Interviewer: The target is a CRISPR-associated Cse2 family protein from Alphaproteobacteria. Where does our 63-residue minibinder sit on it?

The target sequence is: MNDRKPDPGIVARDWWRDLQTDRAAMANLRRCHDPTEALFLPATLRLWRALPLSRHQLERAGTLAVTLAHVRKDAHEDAPNRSIAQAIGPGSLDTKHQHEPRLSQARFRRLLLTDGQDEAALMTAMVRLVRMLRGTVNVPDLAVSIVWWTDRTRQRWAFDYFNAGSARPGAGATDTEDTSPALVAGDAP

The starting binder is: SYSPYGYTEEEYQKNLSKFGPDAKDTEEEEKKQKKLLRKLIAQAKKNGDYELAKEYLELYKER

Structure prediction before any mutation:
Amino acid sequence: MNDRKPDPGIVARDWWRDLQTDRAAMANLRRCHDPTEALFLPATLRLWRALPLSRHQLERAGTLAVTLAHVRKDAHEDAPNRSIAQAIGPGSLDTKHQHEPRLSQARFRRLLLTDGQDEAALMTAMVRLVRMLRGTVNVPDLAVSIVWWTDRTRQRWAFDYFNAGSARPGAGATDTEDTSPALVAGDAP
Amino acid sequence: SYSPYGYTEEEYQKNLSKFGPDAKDTEEEEKKQKKLLRKLIAQAKKNGDYELAKEYLELYKER
């Protein structure tokens, strides 16, 4: 019940949810080839105004709008604590306990290396990720990750991919990342 | 405090300061933004979307 502004992920999820009934807007967003094309669509400007973005980040709003237009279902509703990178990874660093990842480690590394200053490349990479996940993604997590595609976000995704941030997926460099998953003693099975 | 979206309150405030609406833009970023806005205004007018063109014009004038 605080006066705190809503998280960017929640703002974007609410925008996406409101657009679900506007088939024309969603179809037009899906057809965009780059973030600039999205900026000719009023829904994108509304997203930018709702987000805590600087004025030079109009194209980031385009990147996010197009990416979210490919989302069919918000996985956060059913699994709020499972980040998008956890959902795509093999579930463990331990090769004896891994399952087949949704995105290979080589492709995931390439995704993480996407330069945030190249908005078109970022959009392409994130749209591919959403499509590979068949449109089911954790929308608040994906949205805040795109809004702030920083080295810290990449680091959080890298830990989450292996489910290695057992304390706090995506918590960054705070109080609960003092363990390497491979070095955690007493990890059964 | 910890955010369910993978960032702490400290990280949230740092990102807001760096990327939010009150973040300081460089001169180069401002020039790039004005160039983008001119393109958006012109194309929105070509598309007949005069309300969108007006919205981008207002943003252009704020800079």

Designer: Its three helices and their loops cover a surface of helices and loops that mixes hydrophobic and charged side chains. All structures and binding changes here are computed, not measured. Each step modifies the parent, the best design so far.

Interviewer: How do asparagine in place of Pro21 and phenylalanine in place of Gln33 change affinity?

Designer: They are predicted to leave it about unchanged, so the parent stays. Loop position 21 loses its packing against the target's Pro52. In helix 2, Phe33 gives up a hydrogen bond to the target's Arg55 backbone and trades His56 for Leu58, so new packing may offset the losses.

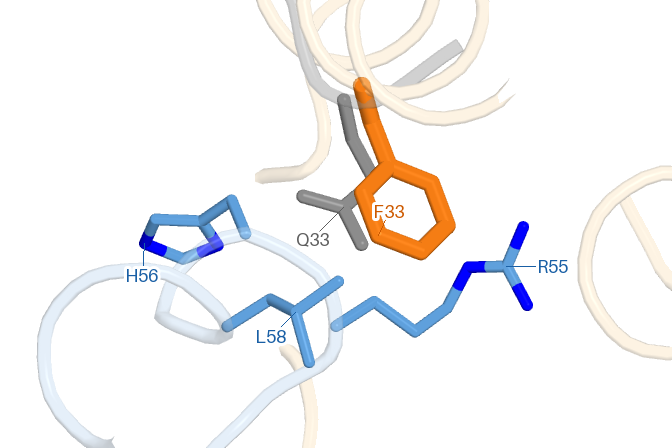
Phenylalanine (orange) in place of Gln33 (gray), with target Arg55, His56 and Leu58 (blue). The close-ups each come from a single predicted structure, whose polar contacts are dashed; the text follows the consensus of the predictions, so the two can differ.

Interviewer: Is proline in place of Glu29, with isoleucine in place of Leu40, worth synthesizing for tighter binding?

Designer: No, predicted binding is far worse. Ile40 still meets the target's Leu39 and Phe40, and Pro29 rests against its His56, so contacts explain little. Proline may distort helix 2, but neither substitution is isolated.

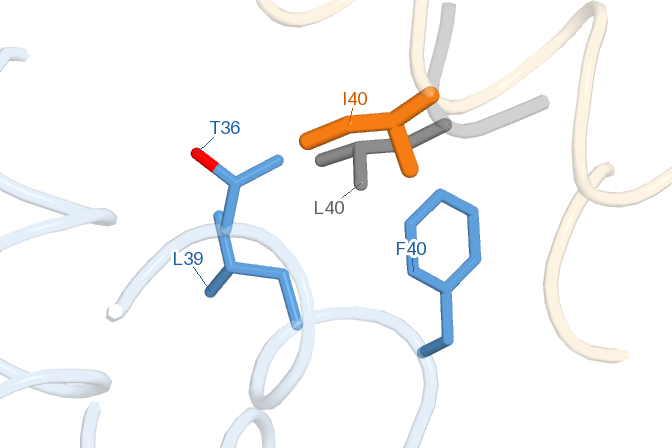
Isoleucine in place of Leu40, with target Leu39 and Phe40.

Interviewer: Is it correct that valine in place of Leu36 outperforms the parent?

Designer: No, it is predicted to underperform badly. Both side chains touch the target's Glu59, though binder Arg63 loses contact with target Arg55. Valine is shorter and less suited to a helix, which may matter here.

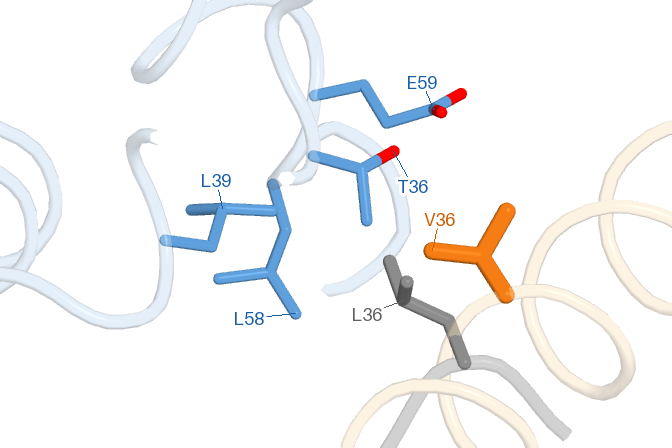
Valine in place of Leu36, with target Leu39, Leu58 and Glu59.

Interviewer: Before I order glycine in place of Ala23, is it expected to bind better or worse?

Designer: Neither, the prediction is about the same, and the parent stays. This loop position has no steady target contact either way. The binder shifts and its Phe19 loses contact with the target's Ser54, Trp148 and Thr150, while its Leu59 backbone gains a possibly compensating hydrogen bond to target Arg55.

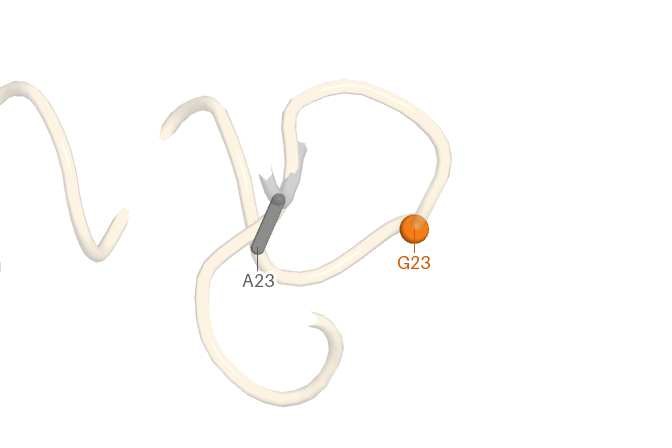
Glycine in place of Ala23, with the old binder overlaid on the new pose and no target residue nearby.

Interviewer: Is leucine in place of Asn15, with asparagine in place of Glu55, better, worse or the same?

Designer: Worse, by prediction. Position 15 in helix 1 still touches the target's Trp148, but position 55 in helix 3 exchanges its salt bridge with target Arg49 for a hydrogen bond. Losing that charge pairing may contribute.

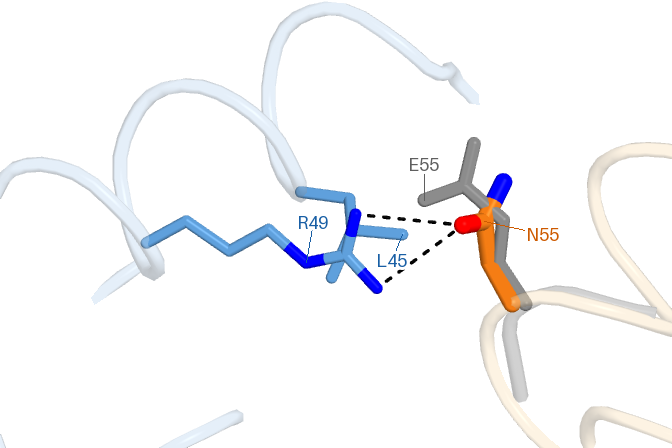
Asparagine in place of Glu55, with target Leu45 and Arg49.

Interviewer: What do tryptophan in place of Glu55 and methionine in place of Tyr56 do to affinity?

Designer: They are expected to lower it greatly. The binder cannot be placed reliably, so its new contacts are unknown. The substitutions remove both the charge that pairs with target Arg49 and the tyrosine that lies against target Leu45 and hydrogen-bonds to the Leu39 backbone.

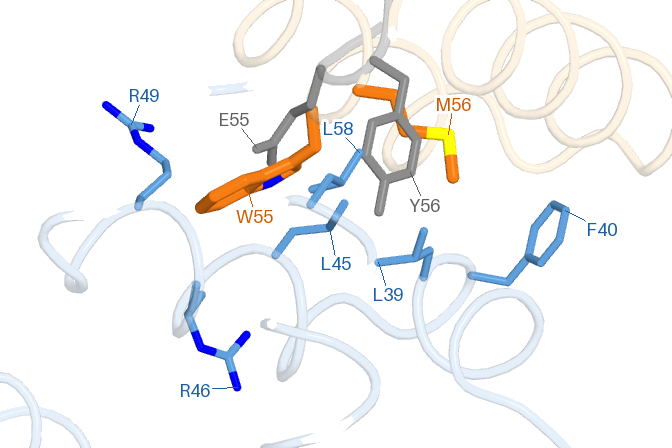
Tryptophan and methionine in place of Glu55 and Tyr56, with target Leu39, Leu45 and Arg49.

Interviewer: Is arginine in place of Tyr7, with phenylalanine in place of Leu40, worth making?

Designer: No, its modelled binding is far worse, and its pose is uncertain. In the parent, loop residue Tyr7 covers the target's Trp148, and Leu40 meets target Leu39 and Phe40. Added charge or bulk could disrupt these hydrophobic contacts.

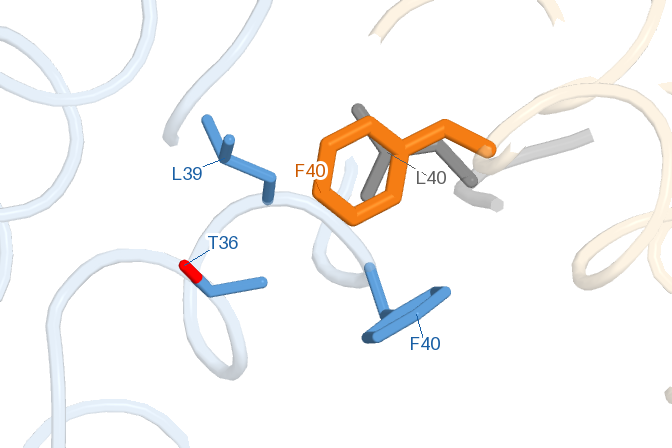
Phenylalanine in place of Leu40, with target Leu39 and Phe40.

Interviewer: Does isoleucine in place of Asn15 outperform the parent?

Designer: No, it is expected to fall far short, with no dependable pose. Asn15 lies against the target's Trp148, and a branched hydrophobic side chain may fit that spot poorly. This time the loss belongs to position 15 alone.

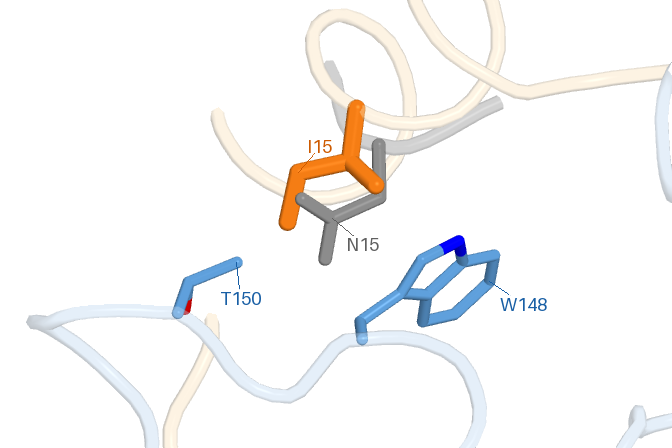
Isoleucine in place of Asn15, with target Trp148 and Thr150.

Interviewer: Would leucine in place of Ala44, with isoleucine in place of Leu59, be expected to bind better or worse?

Designer: Better; predicted binding improves, and this becomes the parent. Leu44 reaches from helix 2 to the target's Phe40, where alanine makes no steady contact. Ile59 in helix 3 keeps target Trp48 and adds Arg55, while binder Leu52 gains target Pro42 and Leu45. Broader hydrophobic coverage plausibly helps, though the credit cannot be divided.

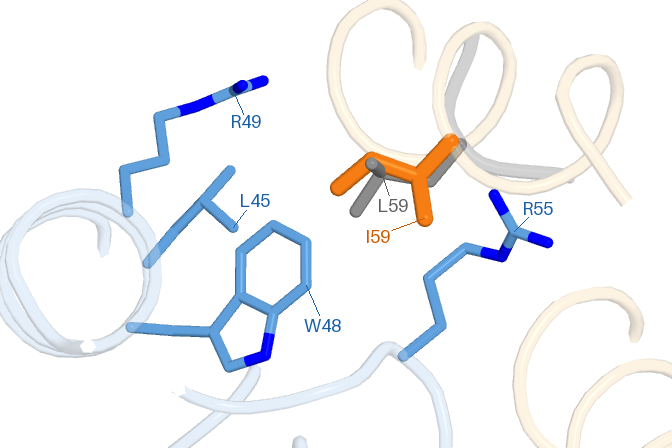
Isoleucine in place of Leu59, with target Leu45, Trp48 and Arg55.

Interviewer: Is serine in place of Leu52, with tyrosine in place of Arg63, better, worse or the same?

Designer: About the same, as modelled, so neither is kept. Serine gives up most of leucine's packing against the target's Phe40, Leu41, Pro42 and Leu45. At the end of helix 3, Tyr63 settles against target Arg55 and hydrogen-bonds to His56. The effects may cancel.

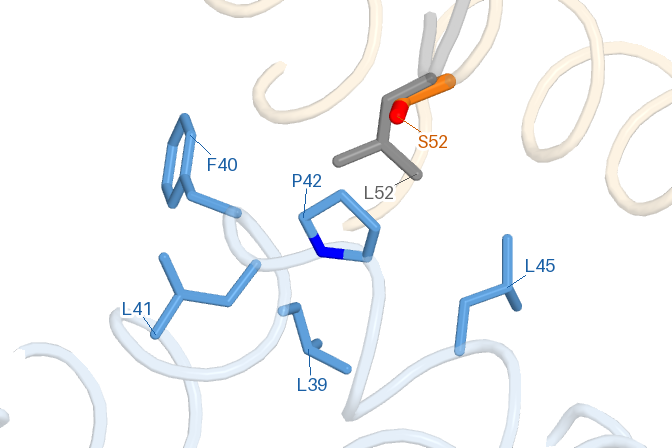
Serine in place of Leu52, with target Phe40, Pro42 and Leu45.

Interviewer: How do glutamate in place of Lys14 and lysine in place of Leu36 change affinity?

Designer: They are predicted to raise it, and both carry forward. Lys36 turns a nonpolar contact with the target's Glu59 into a salt bridge. Given the valine result, reach and complementary charge may suit this position. Glu14 in helix 1 has no steady target contact, but could still contribute.

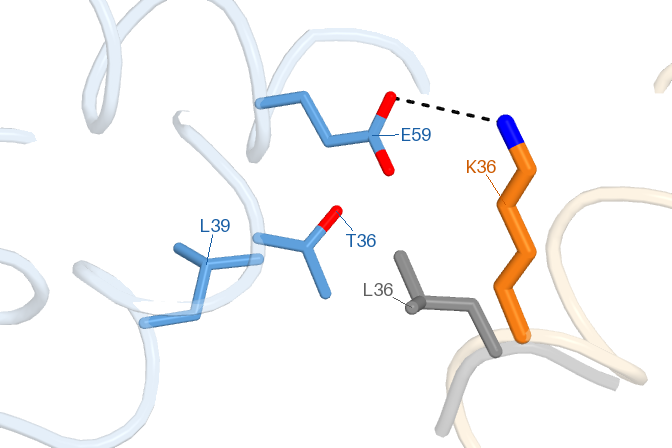
Lysine in place of Leu36, with target Leu39 and Glu59.

Interviewer: Is glutamine in place of Tyr5, with isoleucine in place of Glu11, worth synthesizing?

Designer: No, it is predicted to bind worse. Loop residue Tyr5 lies across the target's Pro140, Asp141 and Val144 and hydrogen-bonds to its His76, whereas glutamine only grazes the target. Ile11 in helix 1 still touches target Arg152 but loses the salt bridge. Either loss could matter.

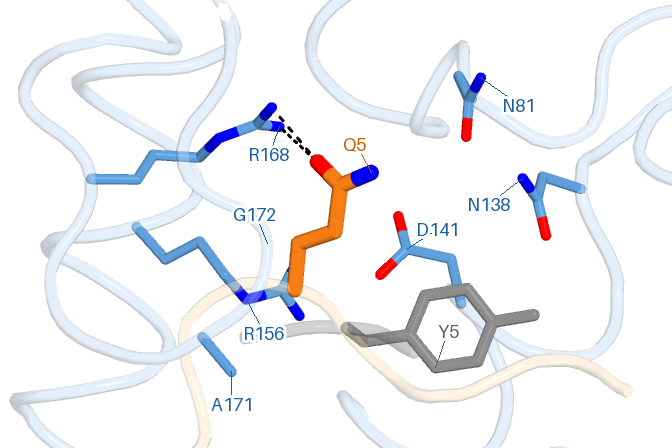
Glutamine in place of Tyr5, with target Asp141, Arg156 and Arg168.

Interviewer: Is it fair to say leucine in place of Phe19 beats the parent?

Designer: No, it underperforms in the prediction. Phe19 in helix 1 nestles against the target's Gln57, Trp148 and Thr150, and its backbone hydrogen-bonds to that of target Ser54. Leucine merely brushes Gln57 and the binder shifts, suggesting that the ring helps seat this helix.

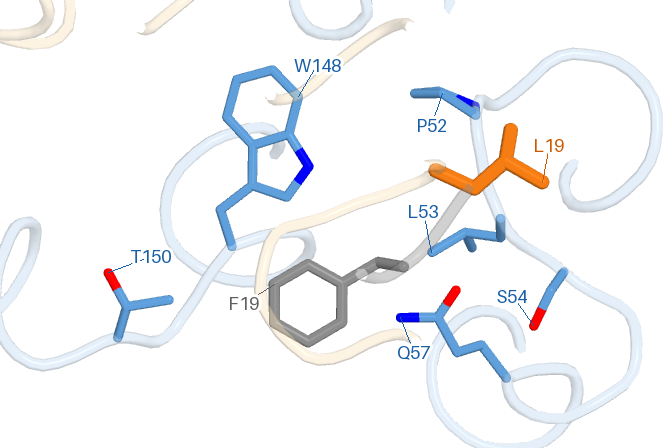
Leucine in place of Phe19, with target Ser54, Gln57 and Trp148.

Interviewer: If I order tyrosine in place of Asp25, should I expect better or worse binding?

Designer: Better, by prediction, making this the new parent. In this loop, aspartate touches only the target's His56. Tyrosine keeps that contact and adds packing and a hydrogen bond with target Ser54, probably because its larger, polar-tipped ring can span both.

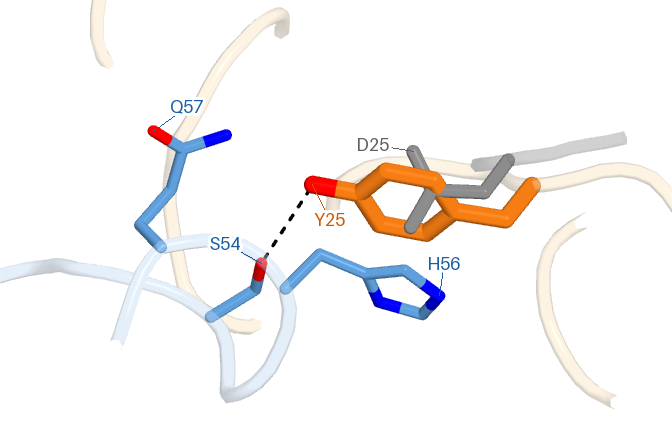
Tyrosine in place of Asp25, with target Ser54 and His56.

Interviewer: Is asparagine in place of Gly20, with isoleucine in place of Asn47, better, worse or the same?

Designer: Far worse, as computed. Loop position 20 and position 47 in helix 2 only skim the target before and after. However, binder Phe19 loses its backbone hydrogen bond to target Ser54, so glycine may permit a turn that asparagine disturbs.

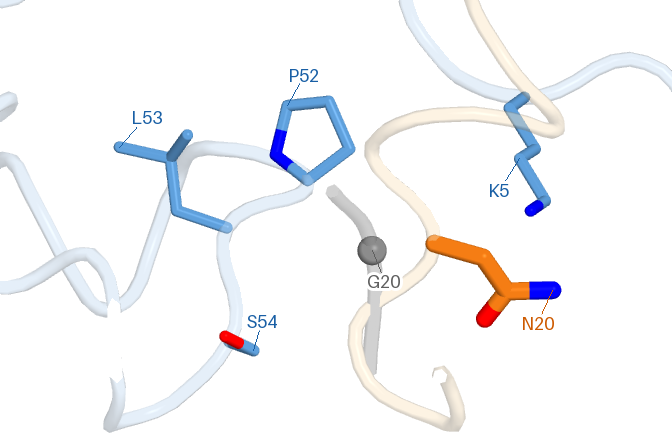
Asparagine in place of Gly20, with target Pro52, Leu53 and Ser54.

Interviewer: How do aspartate in place of Asn15 and arginine in place of Glu29 change affinity?

Designer: They lower the predicted affinity sharply. Asp15 keeps the target's Trp148 and gains a salt bridge with its Arg152, but binder positions 29 and 19 lose backbone hydrogen bonds to target His56 and Ser54, respectively. The new charge pair apparently cannot make up for a disturbed fit.

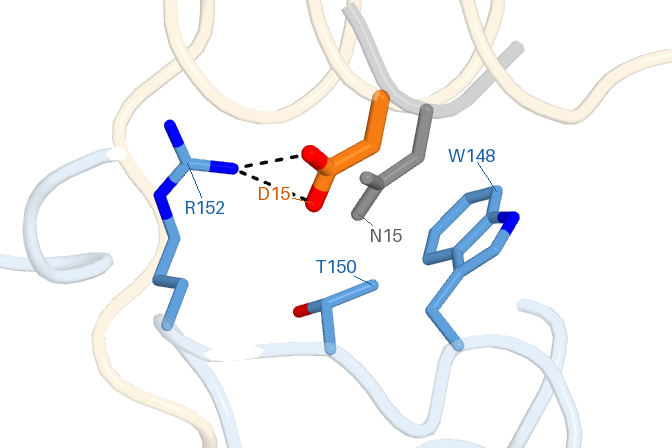
Aspartate in place of Asn15, with target Trp148 and Arg152.

Interviewer: Which design comes out best overall?

Designer: The one carrying Glu14, Tyr25, Lys36, Leu44 and Ile59. It is predicted to bind far better than the start, with a confidently modelled interface.

Its sequence is: SYSPYGYTEEEYQENLSKFGPDAKYTEEEEKKQKKKLRKLIAQLKKNGDYELAKEYLEIYKER

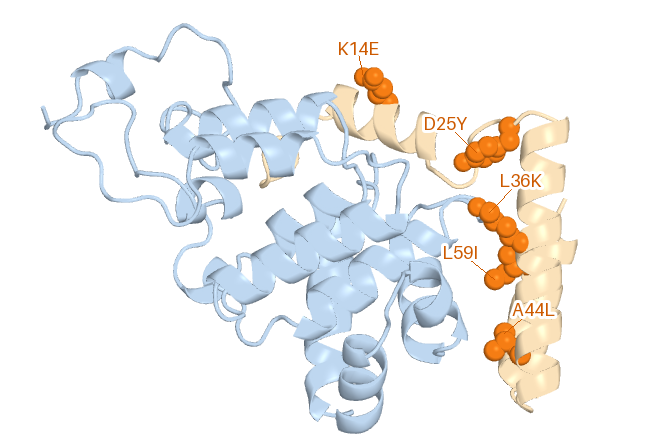
The final complex, with the target pale blue, the binder pale orange and changed side chains as orange spheres.

Interviewer: What does this target want from a binder?

Designer: The predictions favor aromatics at binder positions 7 and 19 around the target's Trp148, with Asn15 alongside, plus Tyr5 by target Pro140 and Tyr25 by target Ser54 and His56. They favor hydrophobic coverage of the target's Leu39, Phe40, Leu45 and Trp48, supplied by binder Leu40, Leu44, Leu52, Tyr56 and Ile59. Complementary charges also fit: binder Lys36 for target Glu59, Glu55 for target Arg49, and helix 1 glutamates for target Arg152 and Arg156.

They disfavor isoleucine at binder position 15, leucine at 19 and valine at 36. Paired substitutions also warn, less conclusively, against proline at 29 and against replacing Gly20, Leu40 or Glu55.